Side-chain swaps in a minibinder against a bacterial hexapeptide repeat transferase

A histidine at the start of a helix marks this site on the target, a bacterial transferase hexapeptide repeat protein. A proline and a serine lead up to it, and a largely hydrophobic stretch follows. The binder is a 68-residue minibinder. All structures and outcomes here reflect how a computational model sees the interface, and none comes from an experiment.

Target sequence: MFQIAYIPSHIIRDFLYKKVCLVEIGPKAVIYFGAEIREPYKLKIGEGSIIGDRAVLDARNGISIGANVNLSTEVHIWTEQHDHRDPDFKCNSDDSFRVVIEDRAWLGPRTTILHGVTIGEGAVVAAGAVVTKDVAPYTIVGGVPAKKIGERTHDLRYEFSGDYIPFY

Starting binder sequence: MLLLEGDNFKLYELDFYSDELDPDLEYTAYIFIWRRDDPDDGKTYYDIEIFLEDEDGNYREYELTVTN

Modelled complex:
């Protein structure tokens, strides 16, 4: 028995994500093989956006992904956190834990986005970074914890076509 | 396209080309979805059976169970 994520057709996966899991998926958006999606009805994915292989999208407090966003391989987004000071090890959960990834943001492979973060329009998160705070639009961040390392051109014109690229 | 519907099931048909499969062949997927409510845990489950056939008659199937 396979989970939806491991069916070898993104067309079948997209159909089931929309019909059974109630994920809001915009036109030309593609969810690649092996994604782990928690509370998928709280996940929104805008037009043309790409969710790379084996992403982990924990949407328990909401994930909003804009248009033409690129999540590379094994991007992890978490919307919950346990408080280390809690004697019962309870999660902190509320609307402020929602993660927002704005249009044309580019998240590199194996990056981690923590609860409550907004990744601004056109921002870049370098491979392997752990983002603990908001990233301003058109800003390049990297490292653990992520810090600004550069700026991106504001003149971004690309739109993703919805084509599936197996090595992405 | 919804082909058939009963009290606790739906049958869909999808016709498509896919780069993840052989891109030169058209595929047809028949997707059966059975809903059941489990009285023991109070959750709704979807049992899904997928029959995937290419235009040459080669055939695969997948089974999975999903809960909301």

The starting binder lays strands 2 to 5 against the target's N-terminal residues and its helical I11, I12, F15, L16 and V20. The binder loop after strand 2 reaches target H10. Each variant is built on and compared with the reference, meaning the best design so far, beginning with this one.

The first variant swaps E to H at position 20, in that loop. Predicted binding is reduced. Binder E20 lies against target P8, S9, H10 and Y164, hydrogen bonds to H10 and Y164, and forms a salt bridge with target R13. With histidine, the binder cannot be placed reliably. The loop may depend on the glutamate for anchoring in this starting sequence.

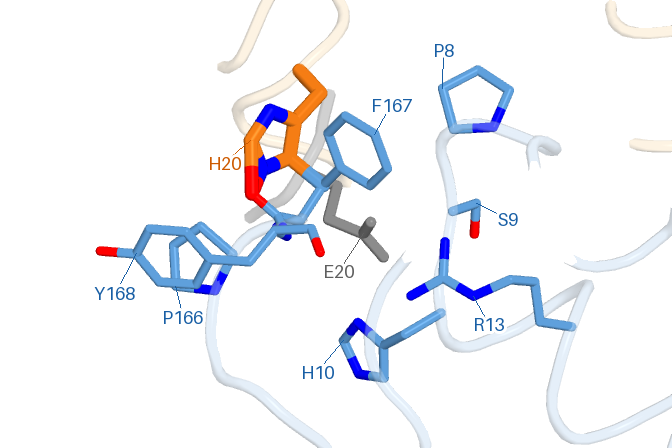
E to H at position 20, with the old side chain gray, the new one orange, and target residues including H10 and R13 blue. Only one of the repeated predictions is pictured each time, with dashes for its possible hydrogen bonds; the discussion ignores those that don't recur across predictions.

In the same loop, S to D at position 18 increases predicted affinity greatly. The serine only grazes target S9 and H10. The aspartate settles against target S9, H10 and I11, with hydrogen bonds to S9 and the backbone of H10 and I11. Backbone NH groups in a helix's first turn lack partners within the helix, so the carboxylate probably caps them. Binder D19 also gains contact with target Y164, while binder E20 gives up its hydrogen bonds to Y164 and the H10 backbone. This variant becomes the reference.

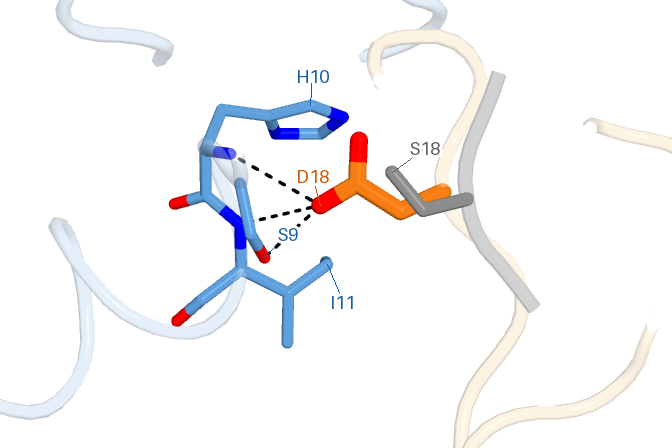
S to D at position 18, beside target S9, H10 and I11.

With D to A at position 18, predicted binding is sharply reduced. A methyl group cannot accept the aspartate's hydrogen bonds, and the alanine keeps no lasting contact with the target. Binder D19 and E20 pick up hydrogen bonds to target H10, but these apparently cannot replace the cap.

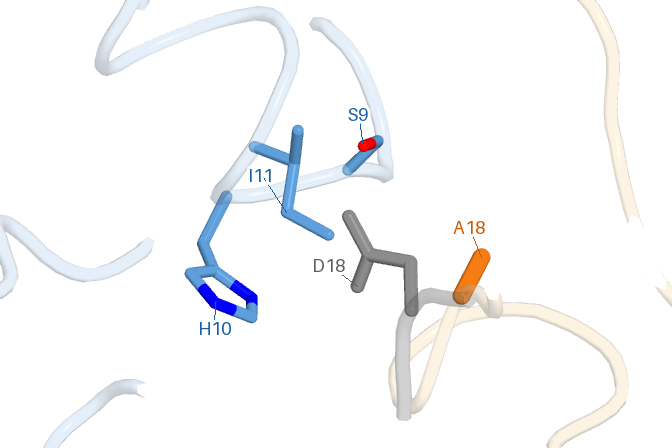
D to A at position 18, with target S9, H10 and I11.

Swapping D to T at position 18 decreases predicted affinity. Like the original serine, threonine just brushes target S9 and H10, and the aspartate's hydrogen bonds disappear. A neutral hydroxyl seems a poor substitute for a carboxylate at this end of the helix, and D18 stays.

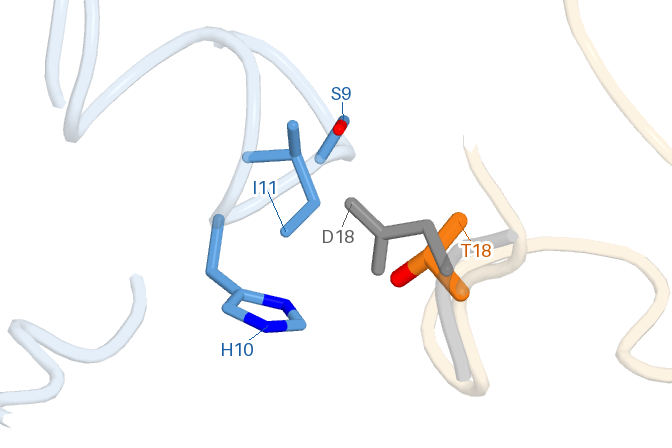
D to T at position 18, near target S9, H10 and I11.

On strand 1, L to K at position 4 leaves predicted binding essentially unchanged. Neither side chain holds a contact with the target, which probably explains why the added charge is tolerated. The reference keeps its leucine.

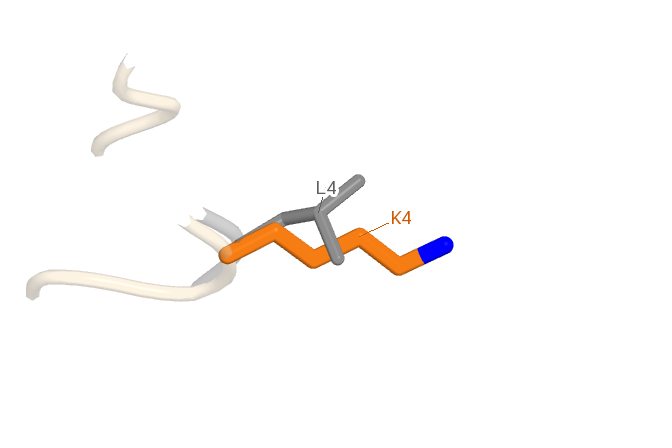
L to K at position 4, with no target residue near enough to draw.

The next variant combines F to M at position 16, D to M at position 19 and I to F at position 33. Predicted affinity decreases steeply. In the reference, binder F16 on strand 2 covers target I11 and I12, loop residue D19 touches target Y164, and I33 on strand 3 meets target V20. The variant has no dependable modelled arrangement. Losing one ring or crowding in another could be responsible, but the swaps cannot be separated.

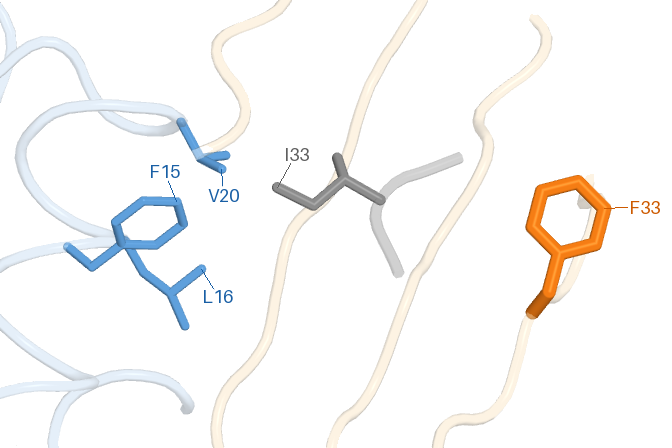
I to F at position 33, with the variant laid onto the earlier design's pose near target F15, L16 and V20.

Together, E to D at position 20, E to N at position 63 and L to K at position 64 greatly reduce predicted binding. The shorter acid retains the salt bridge to target R13, and position 63 has no persistent contact before or after. On strand 5, binder L64 rests against target Q3, I4 and I7, whereas lysine misses I4. Binder V66 also loses target V20. A charge in this hydrophobic patch is a plausible cause, though it is not tested alone.

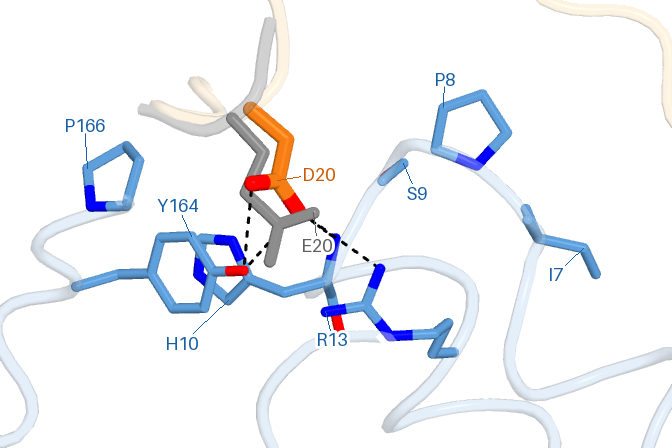
E to D at position 20, among target residues including S9, H10, R13 and Y164.

Another variant carries Y to L at position 17, A to D at position 29 and L to N at position 52. Predicted affinity decreases greatly. Binder Y17, in the loop, only skims target I11, but A29 on strand 3 and L52 on strand 4 both contact target I12. The variant's placement is uncertain. Burying polar groups against an isoleucine would cost them their water without supplying new partners, which may contribute.

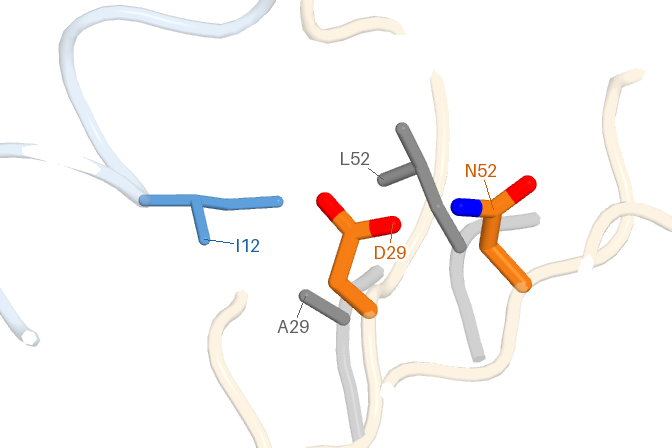
A to D at position 29 and L to N at position 52, around target I12.

For D to E at position 19, L to F at position 52 and E to P at position 63, predicted binding is much reduced. Binder E19 keeps target Y164 and adds P166 and a hydrogen bond to H10, and binder F52 still meets target I12. Farther off, binder I48 loses target L16 and binder V66 loses target V20. The larger ring or a proline within strand 5 might shift the sheet, but no single swap can be blamed.

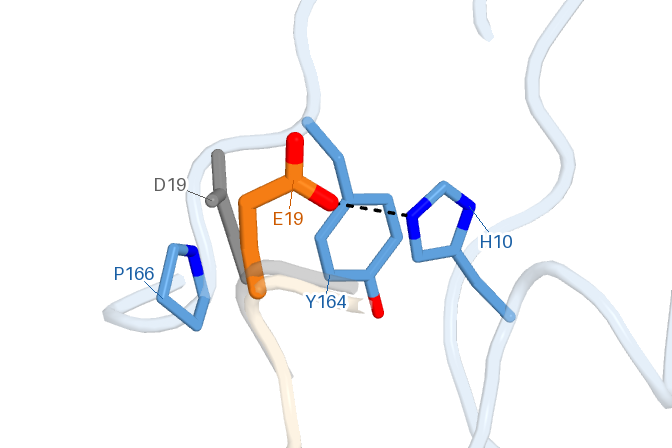
D to E at position 19, with target H10, Y164 and P166.

On its own, L to G at position 52 brings a large decrease in predicted affinity. Glycine has no side chain to cover target I12 as leucine does, and binder E20 also loses touch with target P8 and S9. Lost hydrophobic packing is a likely reason, and glycine's flexibility may loosen strand 4 as well.

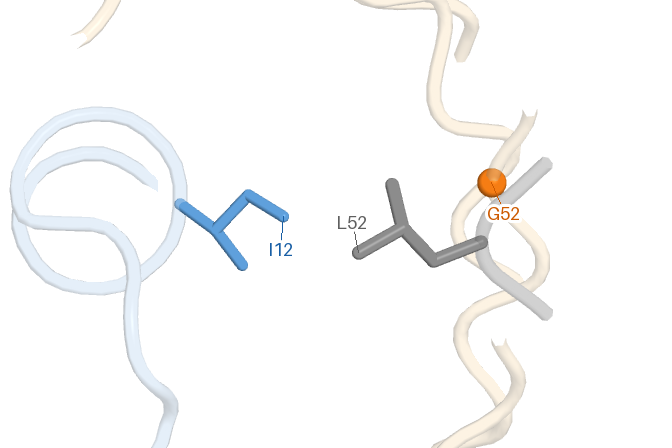
L to G at position 52, beside target I12.

Back in the loop, E to Q at position 20 reduces predicted binding. Glutamine keeps target P8 and bonds to the H10 backbone, but no longer packs against target S9, H10 or Y164. The salt bridge with target R13 becomes a hydrogen bond. The amide appears to give up the charge pairing with no new packing in return.

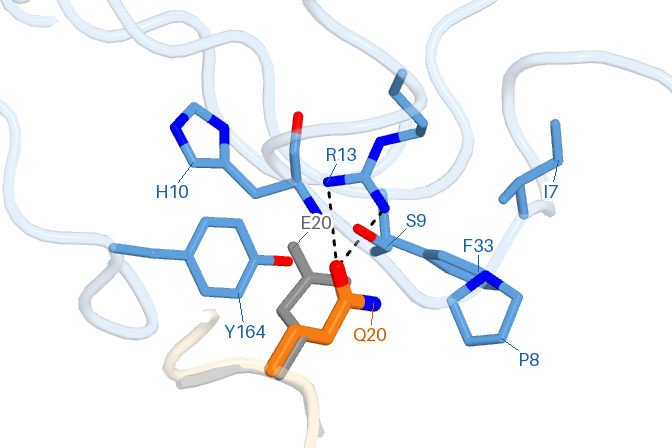
E to Q at position 20, with target residues including P8, H10, R13 and Y164.

After L to P at position 21, predicted affinity decreases sharply. The leucine's contact with target S9 vanishes, and binder D18 loses its hydrogen bonds to S9 and the H10 backbone. Binder F16 and D18 now touch target P166. Proline restricts the backbone, so it may reshape the loop and pull the aspartate out of its capping position.

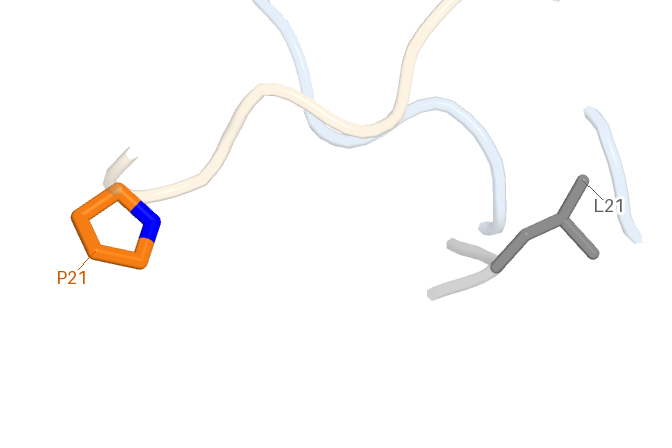
L to P at position 21, with the old binder laid onto the new pose and no target residue close enough to draw.

On strand 5, R to Y at position 60 leaves predicted binding about the same. Arginine makes only glancing contact with target P8, and tyrosine makes none that lasts. Some loop contacts rearrange, but the position itself looks peripheral. The swap is not kept.

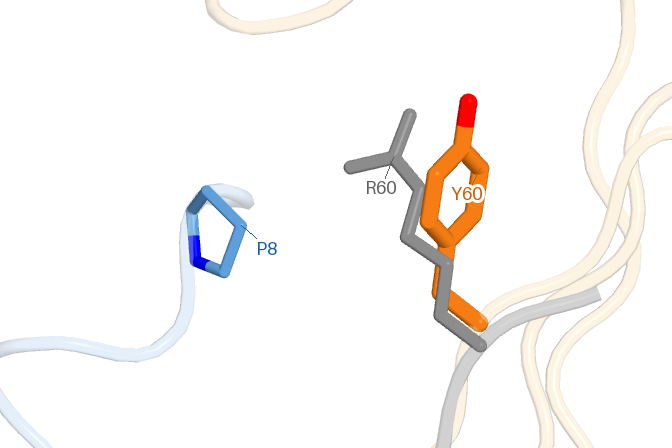
R to Y at position 60, near target P8.

With F to N at position 16, D to I at position 19 and E to P at position 20, predicted affinity decreases greatly. In the reference, binder F16 covers target I11 and I12, binder D19 touches target Y164, and binder E20 pairs with target R13. No trustworthy placement emerges for the variant. Lost packing, lost charge and a stiffer loop could each contribute.

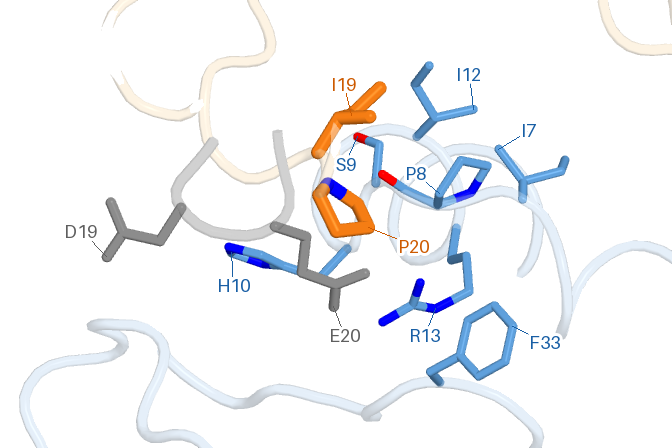
E to P at position 20 and D to I at position 19, with the variant laid onto the earlier design's pose near target residues including P8, S9, H10 and R13.

With L to M at position 14, on strand 2, predicted binding is effectively unchanged. Both side chains lie against target F15, suggesting that either medium-sized hydrophobic residue can serve. Leucine remains in the reference.

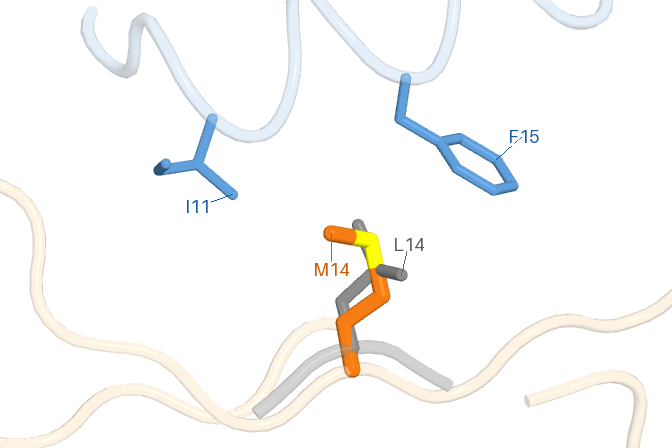
L to M at position 14, with target I11 and F15.

The next variant combines K to E at position 10, E to H at position 20 and T to D at position 65. Predicted affinity increases. On strand 2, binder K10 has no regular partner, whereas E10 forms a salt bridge with target K19. Binder Y12 now packs against that lysine and hydrogen bonds to it. Binder H20 gives up the salt bridge to target R13 and sits among the rings of target H10, Y32 and Y164. On strand 5, binder D65 rests on target M1, which threonine only brushes. Binder D19 comes close to target D163, a potentially repulsive pairing.

Histidine at position 20 reduces predicted binding in the starting design, so its surroundings seem to matter. Binder D18 may now anchor the loop, or the other swaps may outweigh a cost of the histidine. None can be credited separately, and all three pass into the new reference.

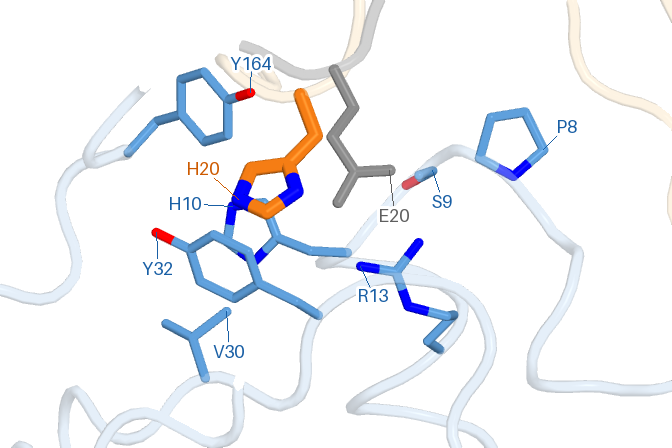
E to H at position 20, with target residues including H10, R13, Y32 and Y164.

Swapping Y to N at position 62, on strand 5, greatly reduces predicted binding. The tyrosine lies against target F2 and P8, and asparagine holds neither. Binder D18 also stops packing against target H10, and binder D19 loses a hydrogen bond to the backbone of target Y164. A small polar amide probably cannot span the nonpolar surface that the ring covers.

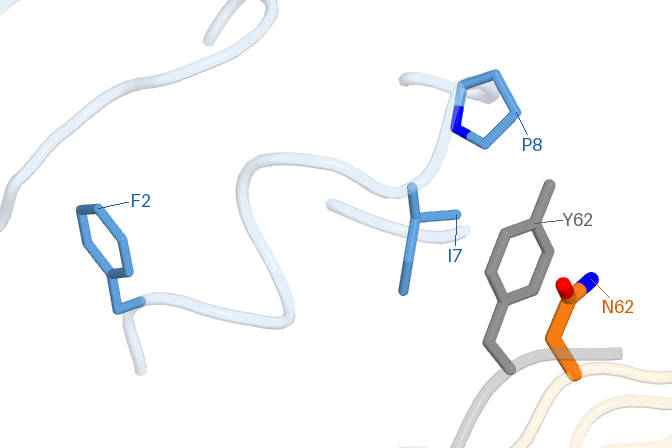
Y to N at position 62, beside target F2, I7 and P8.

The best design overall carries K to E at position 10, S to D at position 18, E to H at position 20 and T to D at position 65. Its predicted binding is greatly improved over the start, and its interface is modelled with confidence.

Final binder sequence: MLLLEGDNFELYELDFYDDHLDPDLEYTAYIFIWRRDDPDDGKTYYDIEIFLEDEDGNYREYELDVTN

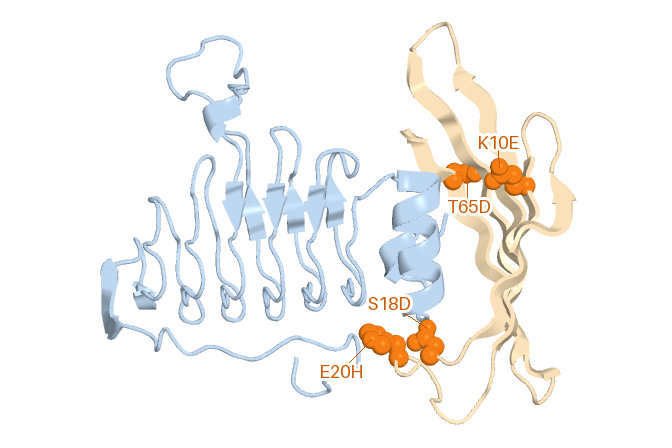
The whole final complex, with the target pale blue, the binder pale orange, and side chains that differ from the start as orange spheres.

The predictions most clearly favor aspartate at binder position 18, where it meets target S9 and the backbone of H10 and I11. Serine, threonine and alanine all fall short. They also favor a hydrophobic sheet face, with binder F16, A29 and L52 around target I12, leucine or methionine at position 14 against target F15, binder Y62 over target F2 and P8, and binder L64 by target I4 and I7. Single swaps support L52 and Y62, while the case for F16, A29 and L64 rests on contacts and combined swaps.

An acid at binder position 10, facing target K19, is favored as part of a set with binder H20 and D65. Outside that set, glutamate is the preferred residue tried at position 20. Binder positions 4 and 60 tolerate their swaps. The predictions disfavor proline at position 21, and small or polar replacements for the large side chains that cover the target's hydrophobic surface.